# Designing a minibinder against a Bacillaceae (2Fe-2S) ferredoxin domain-containing protein

Target sequence: MKQLNHPFTKQLFLCNGKSCSRNGAEDVTKAIRDEIRQVNAEHDIHTTKTLCNGKCQEGPIVIVYPEGIWYGGMTEEGGRKLIERIIGKTEQ

Starting binder sequence: SDYPGKNEIDLEVELDKDERKAKVTIEAPGITEEAEKDAQEVAQQIFEENWGESEERLRLQIAIAVTFVVLAYLNS

Backbone model:
Amino acid sequence: MKQLNHPFTKQLFLCNGKSCSRNGAEDVTKAIRDEIRQVNAEHDIHTTKTLCNGKCQEGPIVIVYPEGIWYGGMTEEGGRKLIERIIGKTEQ
Amino acid sequence: SDYPGKNEIDLEVELDKDERKAKVTIEAPGITEEAEKDAQEVAQQIFEENWGESEERLRLQIAIAVTFVVLAYLNS
């Protein structure tokens, strides 16, 4: 058994939809991805955007791994704060 | 890393309950046909094993699994 190195600390899953734009999911995804870039965390934080079928009852949804924490009703500011918290925890 | 400076994967998951098919479309730098094939097989299996799930939850389950398949290929 061999432990492999991987290139990042966190994987975020962003539930986002072209048909779900009225819930602001694209704005949340953009805010999160822009914040990661602004704080130079692209090597540490990776994101997967997936499309929803327009029924975003709990959306926008963000899931954080490895912790497995689910956030519903995510906002642009909430997303930026989440990124800042992640990088602050890695440094402190 | 096999994804050139991009830490982003974009997925589209299409579910067709009438034909019992799940189709994933993957946008990731450096993705190969082999990775796409494996991801598609995983998506189909998850769809079939979780028939009773809501589409929202199923799409998230598929997105999570497919992401780890893709990352395994990009890090190999």
């Amino acid at each position: 058994m061999k432990q492999l190195n991987h290139p990042f600390t966190k994987q975020l899953f962003l539930c986002n939809g072209k048909s779900c734009s009225r819930n602001g999911a694209e704005d949340v995804t953009k805010a999160i991805r822009d914040e990661i870039r602004q704080v130079n965390a692209e090597h540490d934080i990776h994101t997967t955007k997936t499309l929803c079928n327009g029924k975003c009852q709990e959306g926008p949804i963000v899931i954080v791994y490895p912790e497995g924490i689910w956030y519903g009703g995510m906002t642009e500011e909430g997303g930026r704060k989440l990124i800042e918290r992640i990088i602050g925890k890695t440094e402190q | 890393s096999d994804y050139p400076g991009k830490n982003e994967i974009d997925l589209e998951v299409e579910l067709d309950k009438d034909e019992r098919k799940a189709k994933v479309t993957i946008e990731a730098p450096g993705i190969t046909e082999e990775a796409e094939k494996d991801a598609q097989e995983v998506a189909q299996q998850i769809f079939e094993e979780n028939w009773g799930e809501s589409e929202e939850r199923l799409r998230l389950q598929i997105a999570i699994a497919v992401t780890f398949v893709v990352l395994a290929y990009l890090n190999s």

Everything said here about structures and binding outcomes was predicted by computation rather than measured.

## Trial 1: Ile64 to Arg

Mutating Ile64 to Arg, in the binder's second helix, improved the modelled interface, and the variant became the incumbent. Both side chains packed against the target's Phe13 and Tyr65. Arginine's long hydrocarbon stem can plausibly replace an aliphatic residue while leaving its charge exposed. Small contacts came and went elsewhere, but none clearly explained the gain.

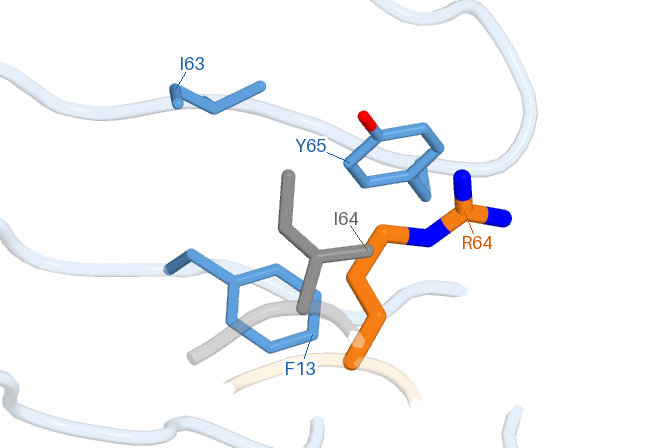
Ile64 to Arg beside target Phe13, Ile63 and Tyr65, with the old side chain gray, the new one orange and target residues blue. Throughout, dashed lines are the polar contacts of just the one model drawn; the text counts only contacts that most of the models share.

## Trial 2: Leu11 to Pro

With Leu11 changed to Pro in the binder's first strand, the design ranked far lower and could not be placed reliably on the target. The leucine had rested on target Thr48 and Thr50 and formed backbone hydrogen bonds with Lys49 and Leu51. Proline lacks an amide hydrogen and fits strands poorly, so it probably disrupted this pairing.

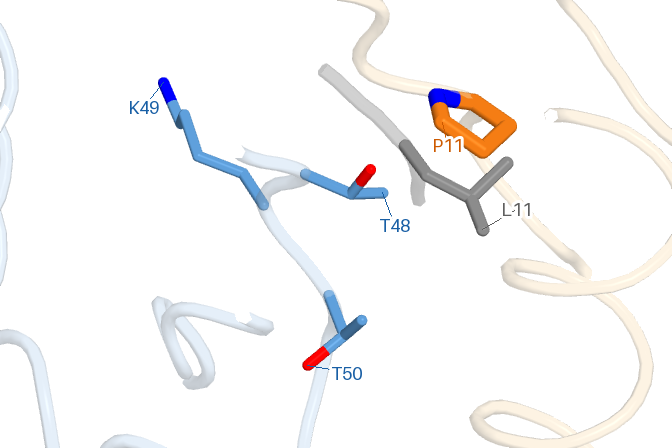
Leu11 to Pro, with target Thr48, Lys49 and Thr50.

## Trial 3: Asn7 to Glu

Asn7 to Glu, in the loop before that strand, scored below the incumbent. Glutamate kept the packing on target Phe8 and Glu42 and the backbone bond to Thr47, but lost asparagine's contact with His46 and its hydrogen bond to the Ile45 backbone. A carboxylate cannot donate that bond, and may also have been repelled by Glu42.

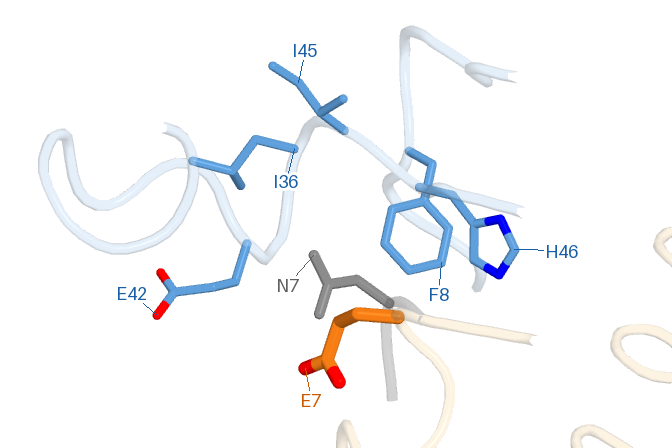
Asn7 to Glu among target Phe8, Ile36, Glu42, Ile45 and His46.

## Trial 4: Glu8 to Leu

Replacing Glu8 with Leu in the first strand was predicted to impair binding severely, and left no trustworthy model of the complex. The glutamate had lain against target Arg33 and formed a salt bridge with Arg37. Leucine presumably left these positive charges without a partner.

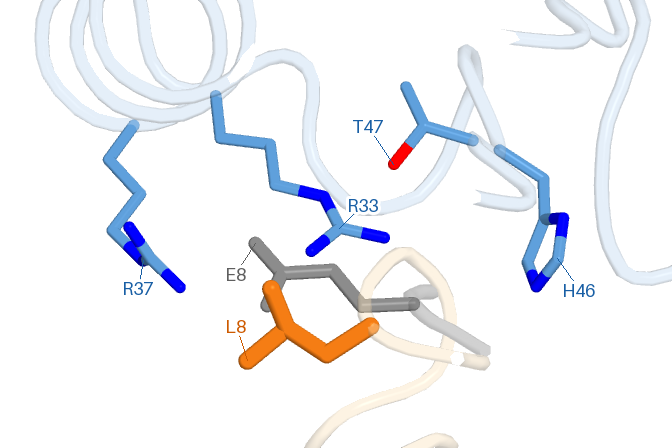
Glu8 to Leu near target Arg33, Arg37, His46 and Thr47.

## Trial 5: Thr67 to Glu

The mutation of Thr67 to Glu, in the second helix, weakened the modelled interaction. Like threonine, glutamate touched target Phe13 and hydrogen-bonded to Thr48, and it added a bond to His46. However, binder Leu60 lost contact with target Tyr65, and binder Leu71 with target Phe8. Accommodating a longer, charged side chain may have cost more than the extra bond returned.

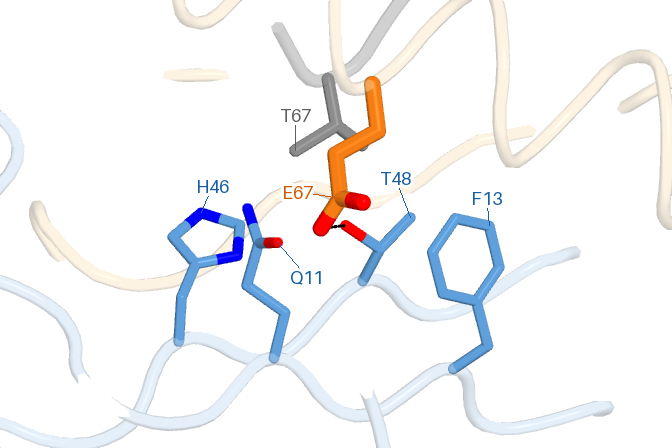
Thr67 to Glu, with target Gln11, Phe13, His46 and Thr48.

## Trial 6: Leu11 to Trp

Leu11 to Trp scored far below the incumbent, with the binder's placement uncertain. Tryptophan can make the same backbone bonds as leucine, so the likelier difficulty was fitting its large ring into the space over target Thr48 and Thr50.

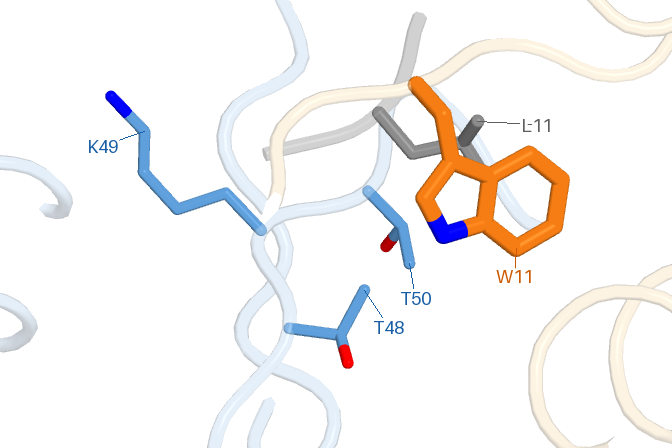
Leu11 to Trp beside target Thr48, Lys49 and Thr50.

## Trial 7: Asp10 to Glu and Asn75 to Gln

Combining Asp10 to Glu with Asn75 to Gln ranked lower. In the first strand, glutamate still packed on target Lys49 but lost aspartate's salt bridges to Arg33 and Lys49. At the end of the second helix, asparagine had only grazed target Leu4 and His6, whereas glutamine packed on His6 and bonded to the Asn5 backbone. The lost salt bridges were the more plausible cause, although neither mutation was tried alone.

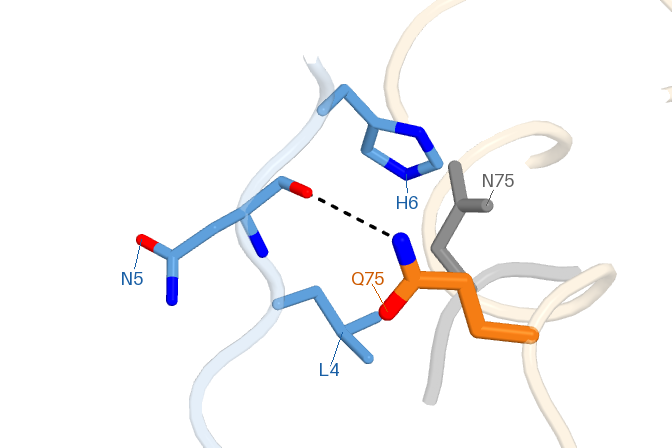
Asn75 to Gln near target Leu4, Asn5 and His6.

## Trial 8: Leu60 to Lys

When Leu60 was mutated to Lys in the second helix, the modelled interface deteriorated. Leucine had nestled among target Phe13, Ile63, Tyr65 and Trp70. Lysine kept Ile63 and Trp70 and reached Cys15, but lost the other two aromatic partners. This hydrophobic patch probably suited a branched, uncharged side chain better.

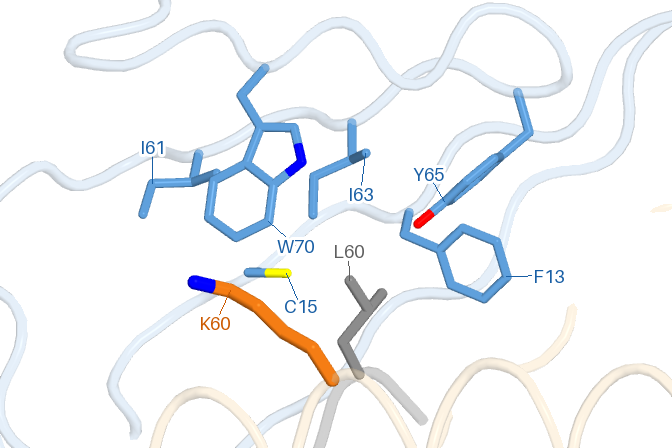
Leu60 to Lys among target Phe13, Cys15, Ile61, Ile63, Tyr65 and Trp70.

## Trial 9: Asn7 to Asp and Arg57 to Asn

Asn7 to Asp, together with Arg57 to Asn, was predicted to impair binding. Aspartate lost the same contacts with target Ile45 and His46 as glutamate had. In the second helix, Arg57 had no consistent target partner, and asparagine only brushed Trp70. The pair could not be separated, but the repeated pattern suggested that position 7 needed a hydrogen-bond donor.

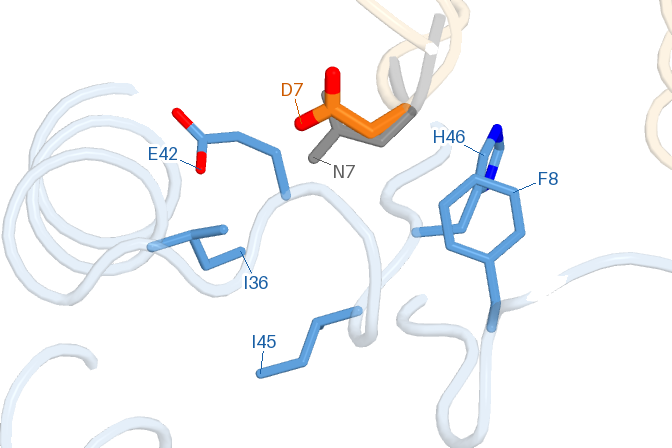
Asn7 to Asp, with target Phe8, Ile36, Glu42, Ile45 and His46.

## Trial 10: Arg59 to Met

Arg59 to Met, in the second helix, strengthened the modelled interaction and gave a new incumbent. Arginine's hydrogen bond to target Asn53 gave way to methionine packing on Thr50 and Cys52, while the backbone of binder Leu15 took up a bond to Asn53. The flexible, nonpolar side chain appeared to fit this edge of the site more closely.

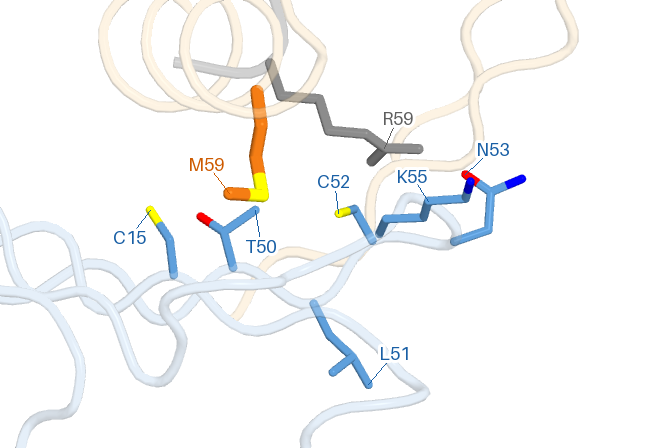
Arg59 to Met near target Cys15, Thr50, Leu51, Cys52, Asn53 and Lys55.

## Trial 11: Asp10 to Tyr

The Asp10 to Tyr variant ranked far lower, and no dependable arrangement of the complex emerged. Aspartate had formed salt bridges with both target Arg33 and Lys49. A bulky, neutral ring could supply neither, which likely accounted for the decline.

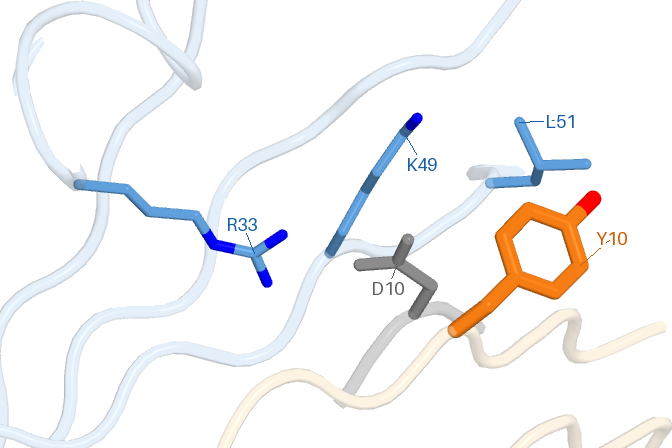
Asp10 to Tyr beside target Arg33, Lys49 and Leu51.

## Trial 12: Leu11 to Val and Leu71 to Phe

With Leu11 to Val and Leu71 to Phe, the modelled interface deteriorated sharply. Valine retained target Thr48 and Lys49 but lost Thr50 and the backbone bond to Leu51. Phenylalanine, in the second helix, added target Pro7 to leucine's contacts with Phe8 and His46. Along the binder strand, Ile9 lost its packing on Thr48, Asp10 its salt bridge to Lys49, and Val13 its backbone bond to Leu51. The strand pairing seemed to have loosened, though either mutation could have been responsible.

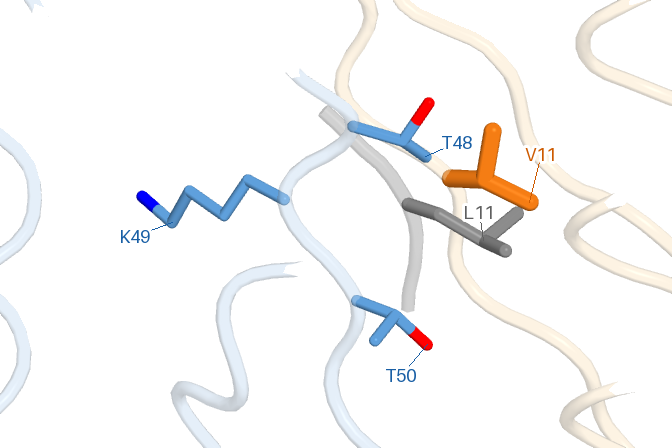
Leu11 to Val, with target Thr48, Lys49 and Thr50.

## Trial 13: Glu12 to Asp

Shortening Glu12 to Asp in the first strand left the ranking essentially unchanged, and the incumbent was retained. Packing on target Leu51 was exchanged for a salt bridge to Lys18, apparently an even trade.

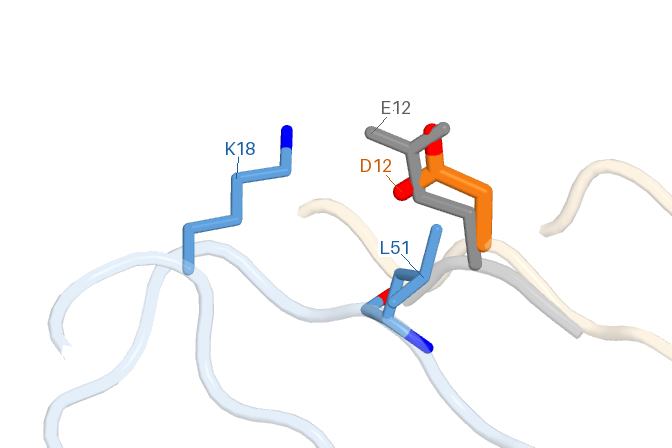
Glu12 to Asp near target Lys18 and Leu51.

## Trial 14: Ala63 to Tyr and Arg64 to Met

Ala63 to Tyr and Arg64 to Met, neighbors in the second helix, together scored far below the incumbent. Methionine preserved arginine's packing on target Phe13 and Tyr65. Tyrosine gave up alanine's contact with Phe13, instead touching Thr50 and bonding to the Leu51 backbone. Binder Asp10, Val13 and Leu15 lost their links to target Lys49, Leu51 and Asn53, respectively. The large ring may have pried the strands apart, but its effect was not isolated.

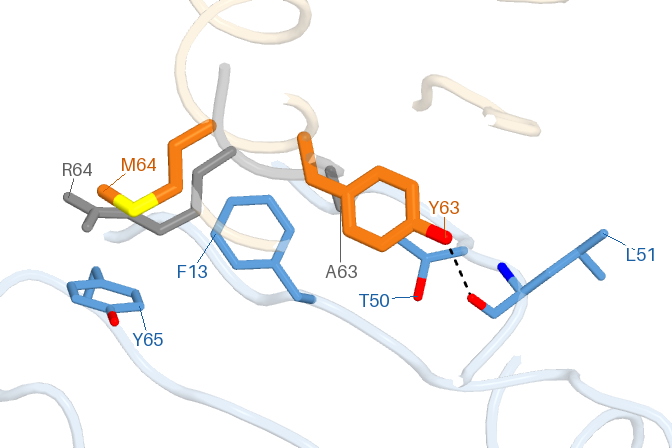
Ala63 to Tyr and Arg64 to Met, with target Phe13, Thr50, Leu51 and Tyr65.

## Trial 15: Pro4 to Leu and Glu36 to Ile

Pro4 to Leu with Glu36 to Ile ranked higher and became the incumbent. Neither original residue had a persistent target contact. The new leucine, in the opening loop, only skimmed target Arg33, and the isoleucine, in the first helix, still had no regular partner. Binder Met59 gained packing on target Leu51, while binder Val13 lost its backbone bond to that residue. These contacts did not explain the gain or single out either mutation.

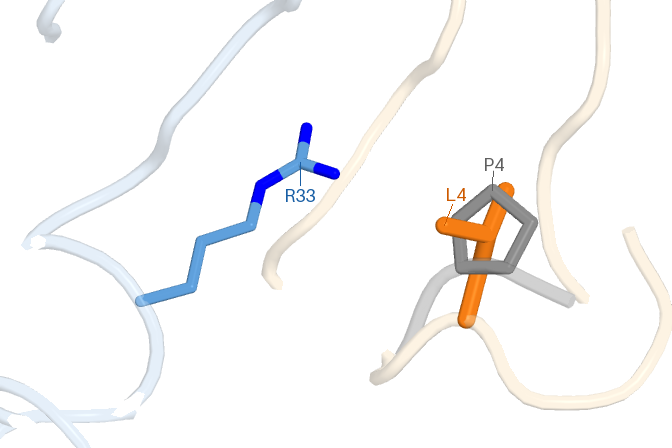
Pro4 to Leu near target Arg33.

## Trial 16: Leu11 to Asn

Changing Leu11 to Asn made the modelled interaction much weaker. Asparagine kept the backbone bond to target Lys49 and both touched and hydrogen-bonded to Thr50. However, leucine's packing on Thr48 disappeared, as did the salt bridge from binder Asp10 to Lys49. A polar amide was probably a poor substitute for nonpolar packing here.

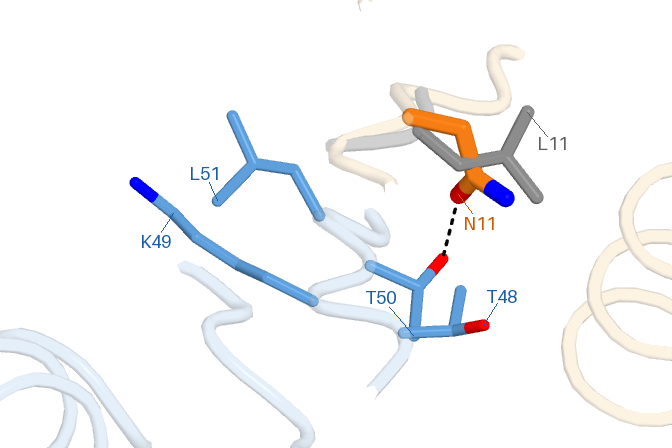
Leu11 to Asn beside target Thr48, Lys49, Thr50 and Leu51.

## The resulting design

The best design came from trial 15 and carried Pro4 to Leu, Glu36 to Ile, Arg59 to Met and Ile64 to Arg. It ranked far above the starting binder, and its interface was predicted with confidence.

Final binder sequence: SDYLGKNEIDLEVELDKDERKAKVTIEAPGITEEAIKDAQEVAQQIFEENWGESEERLMLQIARAVTFVVLAYLNS

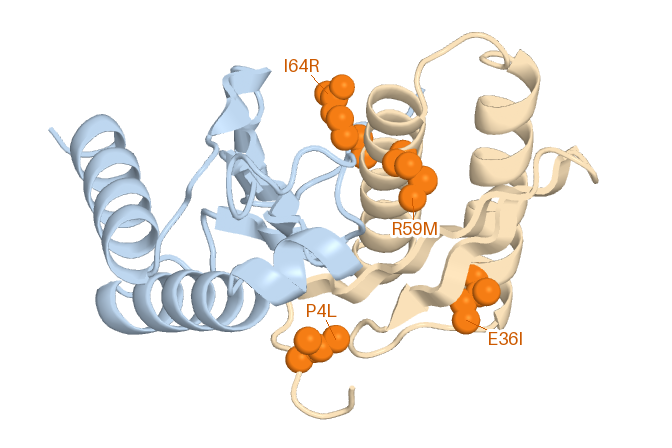
The final complex, with the target pale blue, the binder pale orange and side chains that differ from the start as orange spheres.

## What this target wants from a binder

The predictions favored a binder strand paired, through the backbones of residues 7, 9 and 11, with target Thr47 and Lys49. Along it, they preferred an amide at position 7 to bond with target Ile45, glutamate at 8 for Arg37, and a short aspartate at 10 for Arg33 and Lys49. Position 11 did best with leucine's moderate, nonpolar bulk, while position 12 accepted either acid.

On the second helix, the models favored methionine at 59, leucine at 60 in the target's hydrophobic patch, arginine at 64 against Phe13 and Tyr65, and threonine at 67 bonding to Thr48. Ala63 and Leu71 completed the packing, though they were changed only in combinations.

The predictions argued against acids at 7 and 67, lysine at 60, loss of negative charge at 8 or 10, and proline, tryptophan or asparagine at 11. New hydrogen bonds did not rescue variants that gave up established packing or the salt bridge to target Lys49.